Q: How does a nanobody grip a site where hydrophobic side chains and exposed strand backbone lie among charged residues? The target is a desulfoferrodoxin ferrous iron-binding domain-containing protein from Planctomycetota.

Target sequence: MIAAGPAGAVLLPLFSQTGSQTVMGDVECCAASVLGKLPDNVIYTRDRQGRWKGKAGSHLPVIDVKKSGDKVTLNLKTRHGMSESHYIVRHTVVNGEGQVLGAKTFHWKDEPVSSYEIEIPSSGKARDLFVMSYCNLHDLWLVQTKLEV

Starting nanobody: QVQLQESGGGLVQAGDSLRLSCAASGRTSSTYAMGWFRQAPGKEREFVAGIRLSDGSTHYADFVKGRFTISRDNVKNTVYLQMNSLKPEDTAVYYCAASRALNVSDYPEDYKYWGQGTQVTVSS

A model of the two together, with the target as the first chain:
């Protein structure tokens, strides 16, 4: 008979050791803290919207992917209006090795869309993507994701 | 060519729970995000919850935070919406949607594939 741990291990989460590091559920927490020690109102993400709470839908870029052979096309779109006083200024894509994969600076008369063709990298860090959309009134928004095509 | 089939809707009382399922079939290899939207009569379709399939990271509309949980089973190509503490205001047709985008979007037009919807009715 295999006895449960002392004091009913199922009721003592501090004593759980079965694959405990991977089953603690901290993965979502760690991912949500990608900005580390930065204050809340410097760079904005879906989980850290700071003073711009409620504006994530119009400021986070959406990253569509089309794969063709050894290449992918990254299509970025920020669903935001464009006017001289209020517009998306720039898209920037950087990978986990710090390489800029693409950037586009917009005139306010442009549509806030951009497209970049890249080769599919072999390493894990080069597949991490940091995608930014900058609004002249509502600051810099960041999506962290991974190229898993 | 991805087909989505919702199930699990129905008529329940306020305070009850329901679990919706969305089974995906077809060419799912280029689908990276899935989500749930809902539409009540006379209202626009609105985002409820979404999940990135590669790592299971989740996103929720503010109005459902804490009551609904989205999850996935990649072996079955199925996404679930556990809805707890249902209110009459949750009455709507619930739609499953799938996207080629690498991140979850709040906008229905970013989702290429849609199910037919399942009715959820919450009576007081």
């Amino acid at each position: 008979m295999i006895a449960a741990g002392p004091a009913g291990a199922v009721l003592l989460p501090l004593f759980s050791q079965t694959g405990s590091q991977t089953v603690m559920g901290d993965v979502e927490c760690c991912a949500a803290s990608v900005l580390g020690k930065l204050p809340d109102n410097v760079i904005y993400t879906r989980d850290r919207q700071g003073r711009w709470k409620g504006k994530a839908g119009s400021h986070l870029p959406v990253i569509d992917v089309k794969k063709s052979g050894d290449k992918v096309t990254l299509n970025l779109k920020t669903r935001h209006g464009m006017s001289e006083s209020h517009y998306i200024v720039r898209h920037t894509v950087v990978n986990g090795e710090g390489q800029v994969l693409g950037a586009k600076t917009f005139h306010w008369k442009d549509e806030p869309v951009s497209s970049y063709e890249i080769e599919i990298p072999s390493s894990g860090k080069a597949r991490d993507l940091f995608v930014m959309s900058y609004c002249n009134l509502h600051d810099l928004w960041l999506v962290q994701t991974k190229l898993e095509v | 060519q991805v087909q989505l089939q919702e199930s699990g809707g129905g008529l329940v009382q306020a305070g009850d729970s329901l679990r919706l399922s969305c089974a995906a079939s077809g060419r799912t290899s280029s689908t990276y995000a899935m989500g749930w939207f809902r539409q009540a009569p006379g209202k626009e379709r609105e985002f409820v919850a979404g999940i990135r399939l590669s790592d299971g990271s989740t996103h929720y509309a503010d109005f459902v935070k804490g009551r609904f949980t989205i999850s996935r089973d990649n072996v079955k190509n199925t996404v679930y919406l556990q809805m707890n503490s249902l209110k009459p205001e949750d009455t709507a047709v619930y739609y499953c949607a799938a996207s080629r985008a690498l991140n979850v979007s709040d906008y229905p037009e970013d989702y290429k594939y849609w199910g037919q919807g399942t009715q959820v009715t919450v009576s007081s």

A: It has to cover the nonpolar surface while giving partners to the polar groups it buries. All structures and binding effects here are computed, not measured. Numbering runs sequentially along each chain, with no antibody scheme. Each mutant is made from the template, meaning the best design so far.

Q: Does aspartate in place of His59, in the binder's CDR2, sacrifice binding strength?

A: Yes, a great deal of predicted strength is sacrificed. His59 lies against target Arg46 and hydrogen-bonds to it, whereas the mutant has no reliable bound position. An acid might seem a natural partner for arginine, but aspartate probably cannot reproduce the ring's reach and packing.

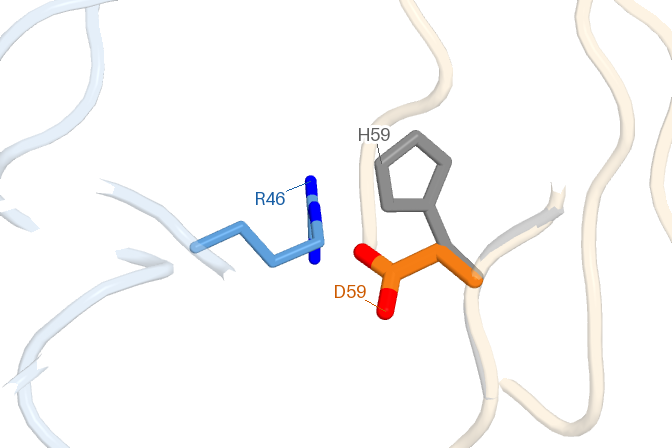
Aspartate in place of binder His59 near target Arg46, with the old side chain gray, the new one orange and target residues blue. Each close-up shows one of several predicted models, with close polar atoms joined by dashes; the text counts only contacts that most of the models share.

Q: With phenylalanine in place of Tyr107, in CDR3, does the nanobody bind more tightly than the template?

A: No; predicted binding is much weaker. Tyr107 rests against target Gly57 and Arg79, and the mutant cannot be placed with confidence. Only the hydroxyl is removed, which suggests that a polar group on this ring matters.

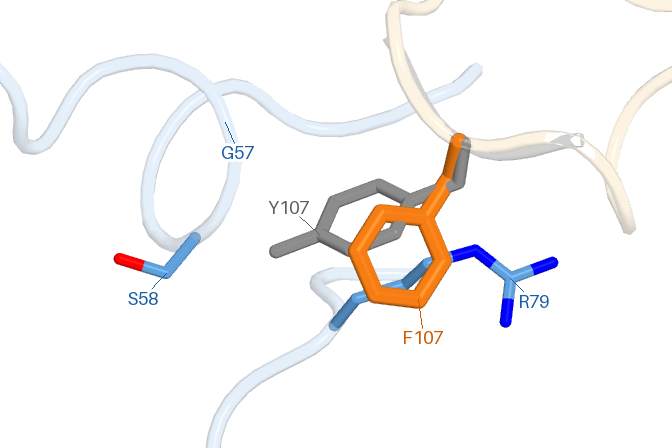
Phenylalanine in place of binder Tyr107, with target Gly57, Ser58 and Arg79.

Q: Is the mutant with proline in place of Gly56, in CDR2, a stronger or weaker binder than the template?

A: Far weaker, by prediction. Gly56 has no lasting contact with the target, yet the mutant lacks a dependable binding mode. Proline may forbid a loop conformation that glycine allows.

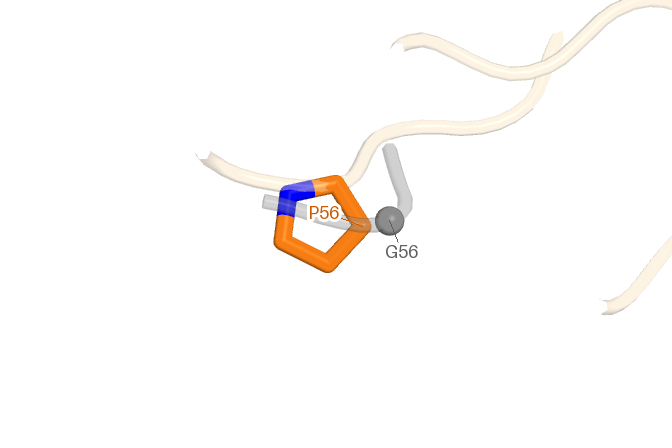
Proline in place of binder Gly56.

Q: Is threonine in place of the binder's neighbouring Ser57 deleterious to binding?

A: Yes, it is predicted to be highly deleterious. This serine also makes no consistent contact, and with threonine the docking becomes uncertain. The contacts offer no explanation, though a branched side chain might crowd the CDR2 loop.

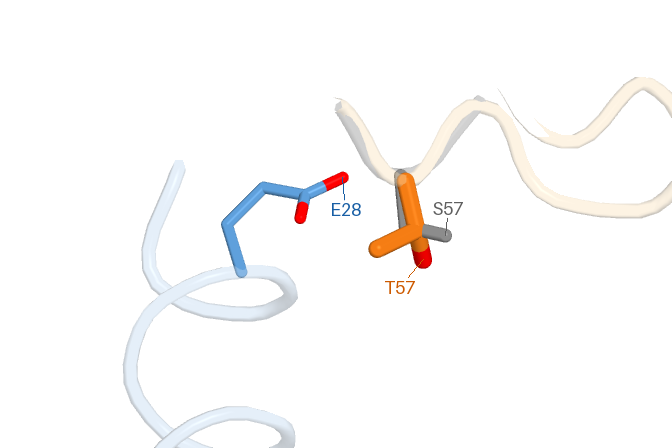
Threonine in place of binder Ser57, with target Glu28.

Q: Tell me whether valine in place of Ser105, in CDR3, is favourable or unfavourable for binding.

A: Strongly favourable in the predictions, and this mutant becomes the template. Serine only grazes target Arg46 and Val62, while valine settles against Val62, plausibly burying nonpolar surface on both sides. Elsewhere, binder Arg52 stops packing against target Thr145 but gains a hydrogen bond to the target's Lys146 backbone and a salt bridge with its Glu148.

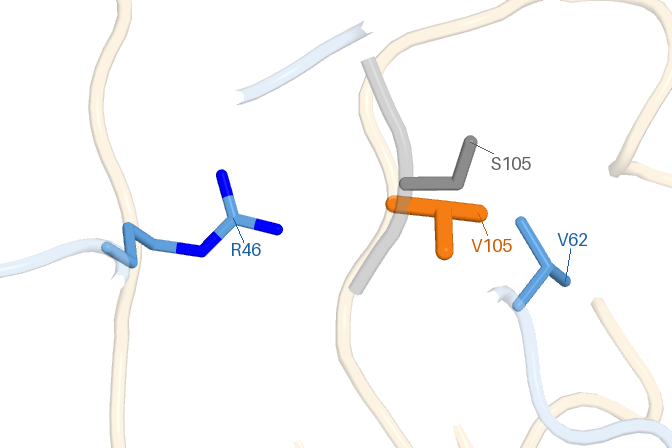
Valine in place of binder Ser105, with target Arg46 and Val62.

Q: Should I expect lysine in place of Leu102, in CDR3, to boost binding?

A: No, expect a steep decline. Leu102 nestles among target Ile63, Val65, Thr145 and Leu147, and its backbone hydrogen-bonds to Thr145 and to the backbone of Ile63. Lysine yields no convincing complex, probably because burying a charge in this largely hydrophobic patch is costly.

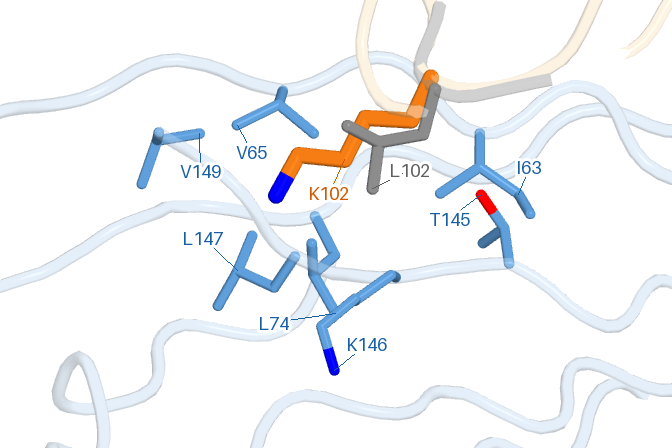
Lysine in place of binder Leu102, with target residues including Ile63, Val65, Thr145 and Leu147.

Q: Does glutamate in place of Asp110, in CDR3, sacrifice binding strength?

A: Yes, modelled strength falls sharply. Asp110 sits against target Val62 and forms salt bridges with target Lys77 and Arg79. Glutamate keeps the charge, yet the mutant has no trustworthy placement. Its extra methylene may carry the carboxylate past the spot where it can meet both partners.

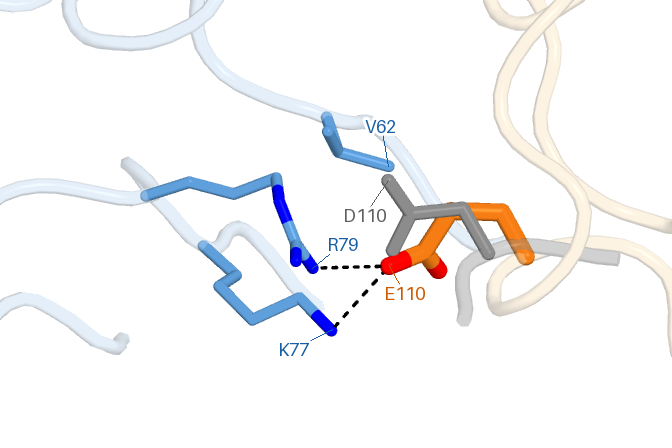
Glutamate in place of binder Asp110, with target Val62, Lys77 and Arg79.

Q: With aspartate in place of its Tyr107, does the nanobody bind more tightly than the template?

A: No; computed binding is far weaker. Tyrosine leans on target Gly57 and Arg79, while aspartate leaves the bound arrangement unresolved. A negative charge near the arginine apparently cannot substitute for the ring.

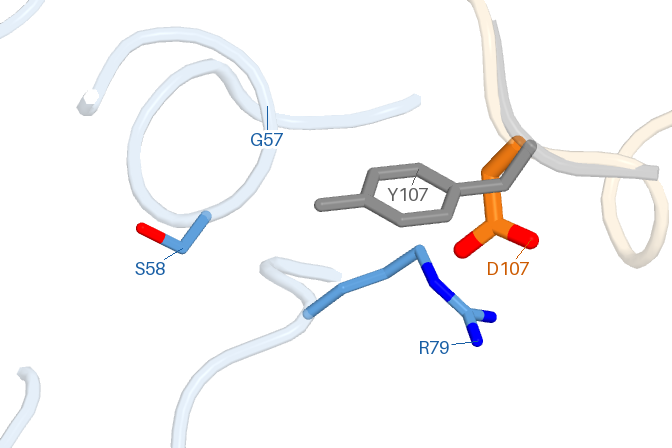
Aspartate in place of binder Tyr107, with target Gly57, Ser58 and Arg79.

Q: Does glutamate in place of Asp106, in CDR3, make a stronger or weaker binder than the template?

A: A much weaker one, as modelled. In this template Asp106 just brushes target Gly57, and glutamate reaches a salt bridge with target Arg79. However, binder Arg52 loses its bonds to target Lys146 and Glu148, and binder Asn103 no longer packs against target Ile63. Those losses seem to outweigh the new ion pair.

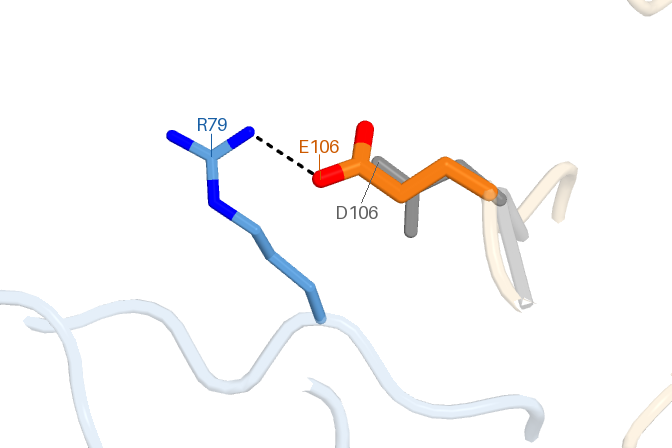
Glutamate in place of binder Asp106, with target Arg79.

Q: Is histidine in place of the binder's Tyr107 deleterious to binding?

A: No; it is predicted to be advantageous, and it joins Val105 in the template. Histidine stays against target Arg79, although packing with target Gly57 goes, as does the contact between binder Leu102 and target Leu147. Lost contacts do not explain a gain. Given phenylalanine and aspartate, one reading is that this position suits a ring bearing a polar group, and the smaller ring fits better.

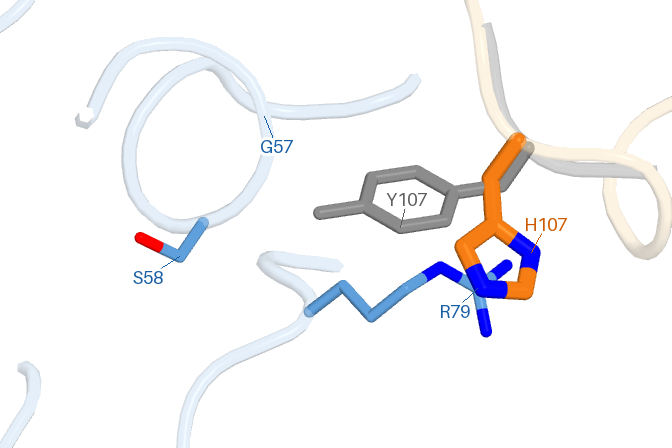
Histidine in place of binder Tyr107, with target Gly57, Ser58 and Arg79.

Q: Is serine in place of Arg100, in CDR3, favourable or unfavourable for binding?

A: Favourable, by prediction, so Ser100 is carried forward too. Arginine lies against target Asp64 and forms a salt bridge with it. Serine instead hydrogen-bonds to Asp64 and pairs backbone to backbone with target Val65, while binder Leu102 regains target Leu147. The smaller residue may let the loop draw closer to the target strand.

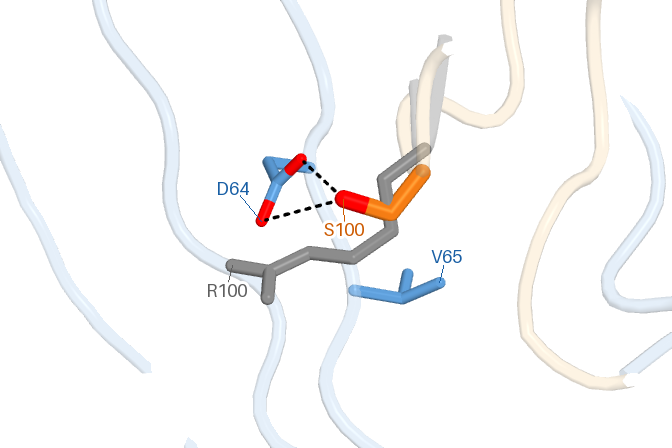
Serine in place of binder Arg100, with target Asp64 and Val65.

Q: Should I expect valine in place of the binder's His107 to boost binding?

A: No, expect a large drop. Valine still touches target Arg79, and the backbone of binder Ser29 gains a hydrogen bond to target Lys67. But binder Tyr32 loses its contact with target Val149, and binder Arg52 its hydrogen bonds to target Thr145 and Lys146. This again points to a polar ring, perhaps as a way of seating the wider interface.

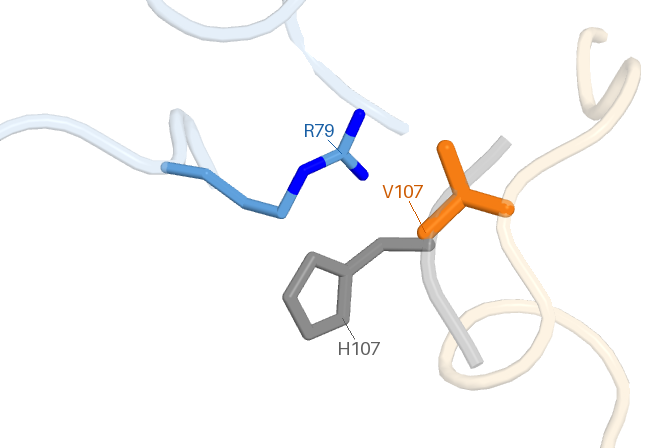
Valine in place of binder His107, with target Arg79.

Q: Does isoleucine in place of Val104, in CDR3, cost binding strength?

A: Yes, the predicted cost is large. Valine only skims target Arg46, and isoleucine holds no steady contact. The nanobody shifts, and target Glu148 loses both its salt bridge with binder Arg52 and its packing with binder Ser54. The added bulk may disturb how CDR3 sits.

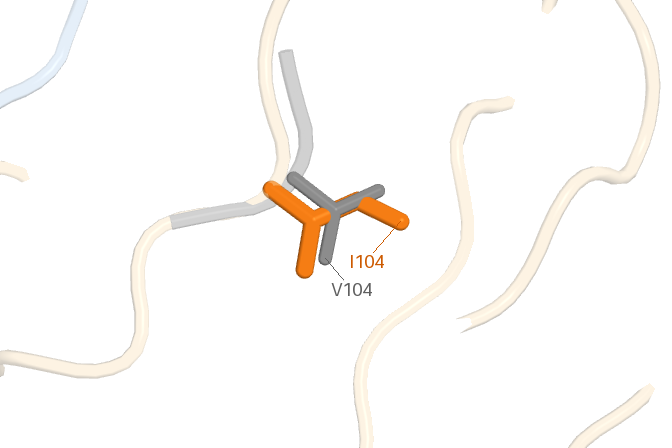
Isoleucine in place of binder Val104.

Q: With aspartate in place of Glu109, in CDR3, does the mutant bind more tightly than the template?

A: No, predicted binding is essentially unchanged, and the template keeps glutamate. Glu109 forms a salt bridge with target Arg79, which the shorter aspartate scarcely reaches. That bridge seems dispensable, possibly because binder Asp110 already pairs with the same arginine.

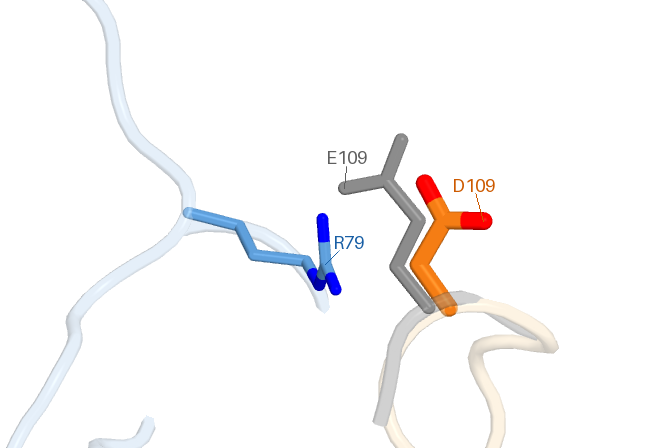
Aspartate in place of binder Glu109, with target Arg79.

Q: Is the nanobody with arginine in place of its Asp110 a stronger or weaker binder than the template?

A: Far weaker in the predictions. Aspartate touches target Val62 and bridges target Lys77 and Arg79, whereas arginine gives no credible bound structure. Repulsion and extra length are both likely problems; with the glutamate result, this suggests a need for a short acid.

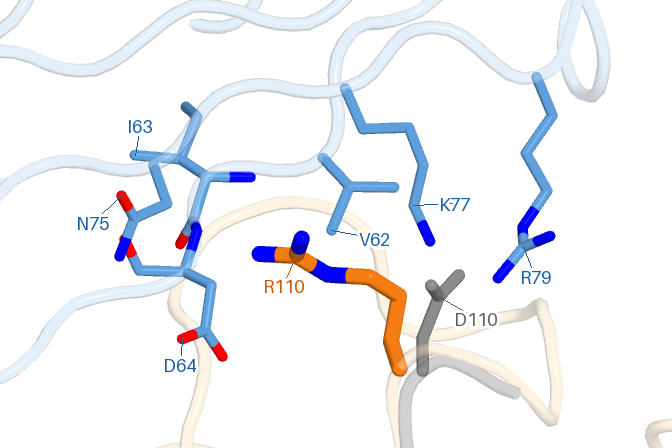
Arginine in place of binder Asp110, with target residues including Val62, Lys77 and Arg79.

Q: Is asparagine in place of Asp55, in CDR2, deleterious to binding?

A: No, the mutation is predicted to be neutral, and the template stays as it is. Neither residue keeps a regular contact with the target, so the charge here appears to matter little.

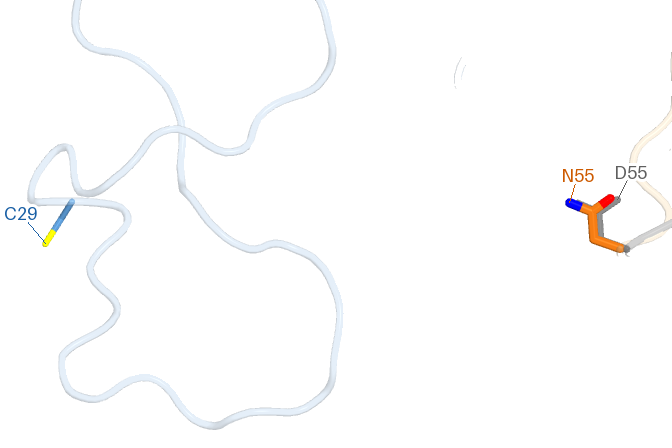
Asparagine in place of binder Asp55, with target Cys29.

Q: Which design comes out best overall?

A: The one with valine in place of Ser105, histidine in place of Tyr107 and serine in place of Arg100, all in CDR3. It is predicted to bind far better than the starting nanobody, and its interface is modelled with confidence.

Final sequence: QVQLQESGGGLVQAGDSLRLSCAASGRTSSTYAMGWFRQAPGKEREFVAGIRLSDGSTHYADFVKGRFTISRDNVKNTVYLQMNSLKPEDTAVYYCAASSALNVVDHPEDYKYWGQGTQVTVSS

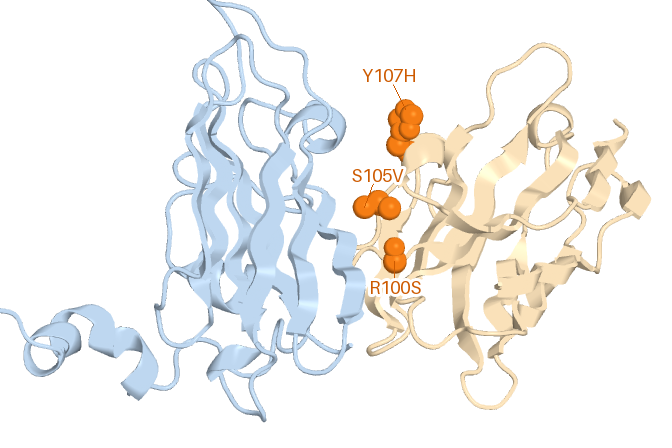
The whole final complex, with the target pale blue, the binder pale orange and side chains that differ from the start as orange spheres.

Q: So what does this target want from a binder?

A: The predictions favour a CDR3 that hydrogen-bonds along the target backbone from Pro61 to Val65 and covers the hydrophobic side chains nearby. Binder Ser100, Leu102 and Asn103 supply those bonds, with a small polar residue preferred to arginine at 100. Leucine at 102 fills the patch around target Ile63, Val65 and Leu147, and valine at 105 covers target Val62.

At the target's basic pair, Lys77 and Arg79, they favour a short acid at binder position 110, together with a polar ring at 107 against the arginine, where histidine is the best of those tried. In CDR2, Arg52 and Ser54 hold the target's stretch from Thr145 to Glu148, and His59 rests on target Arg46. In CDR1, Tyr32 covers target Val65 and Val149. The roles of binder Tyr32, Arg52, Ser54 and Asn103 are inferred from contacts alone, since none is mutated.

The predictions tolerate asparagine at binder position 55 and aspartate at 109. They argue against lysine at 102, longer residues at 106 or 110, phenylalanine, aspartate or valine at 107, and aspartate at 59. They also favour leaving binder Gly56, Ser57 and Val104 alone, although these have little or no contact with the target. Above all, they favour close fit and backbone pairing over an extra salt bridge that comes at the expense of other contacts.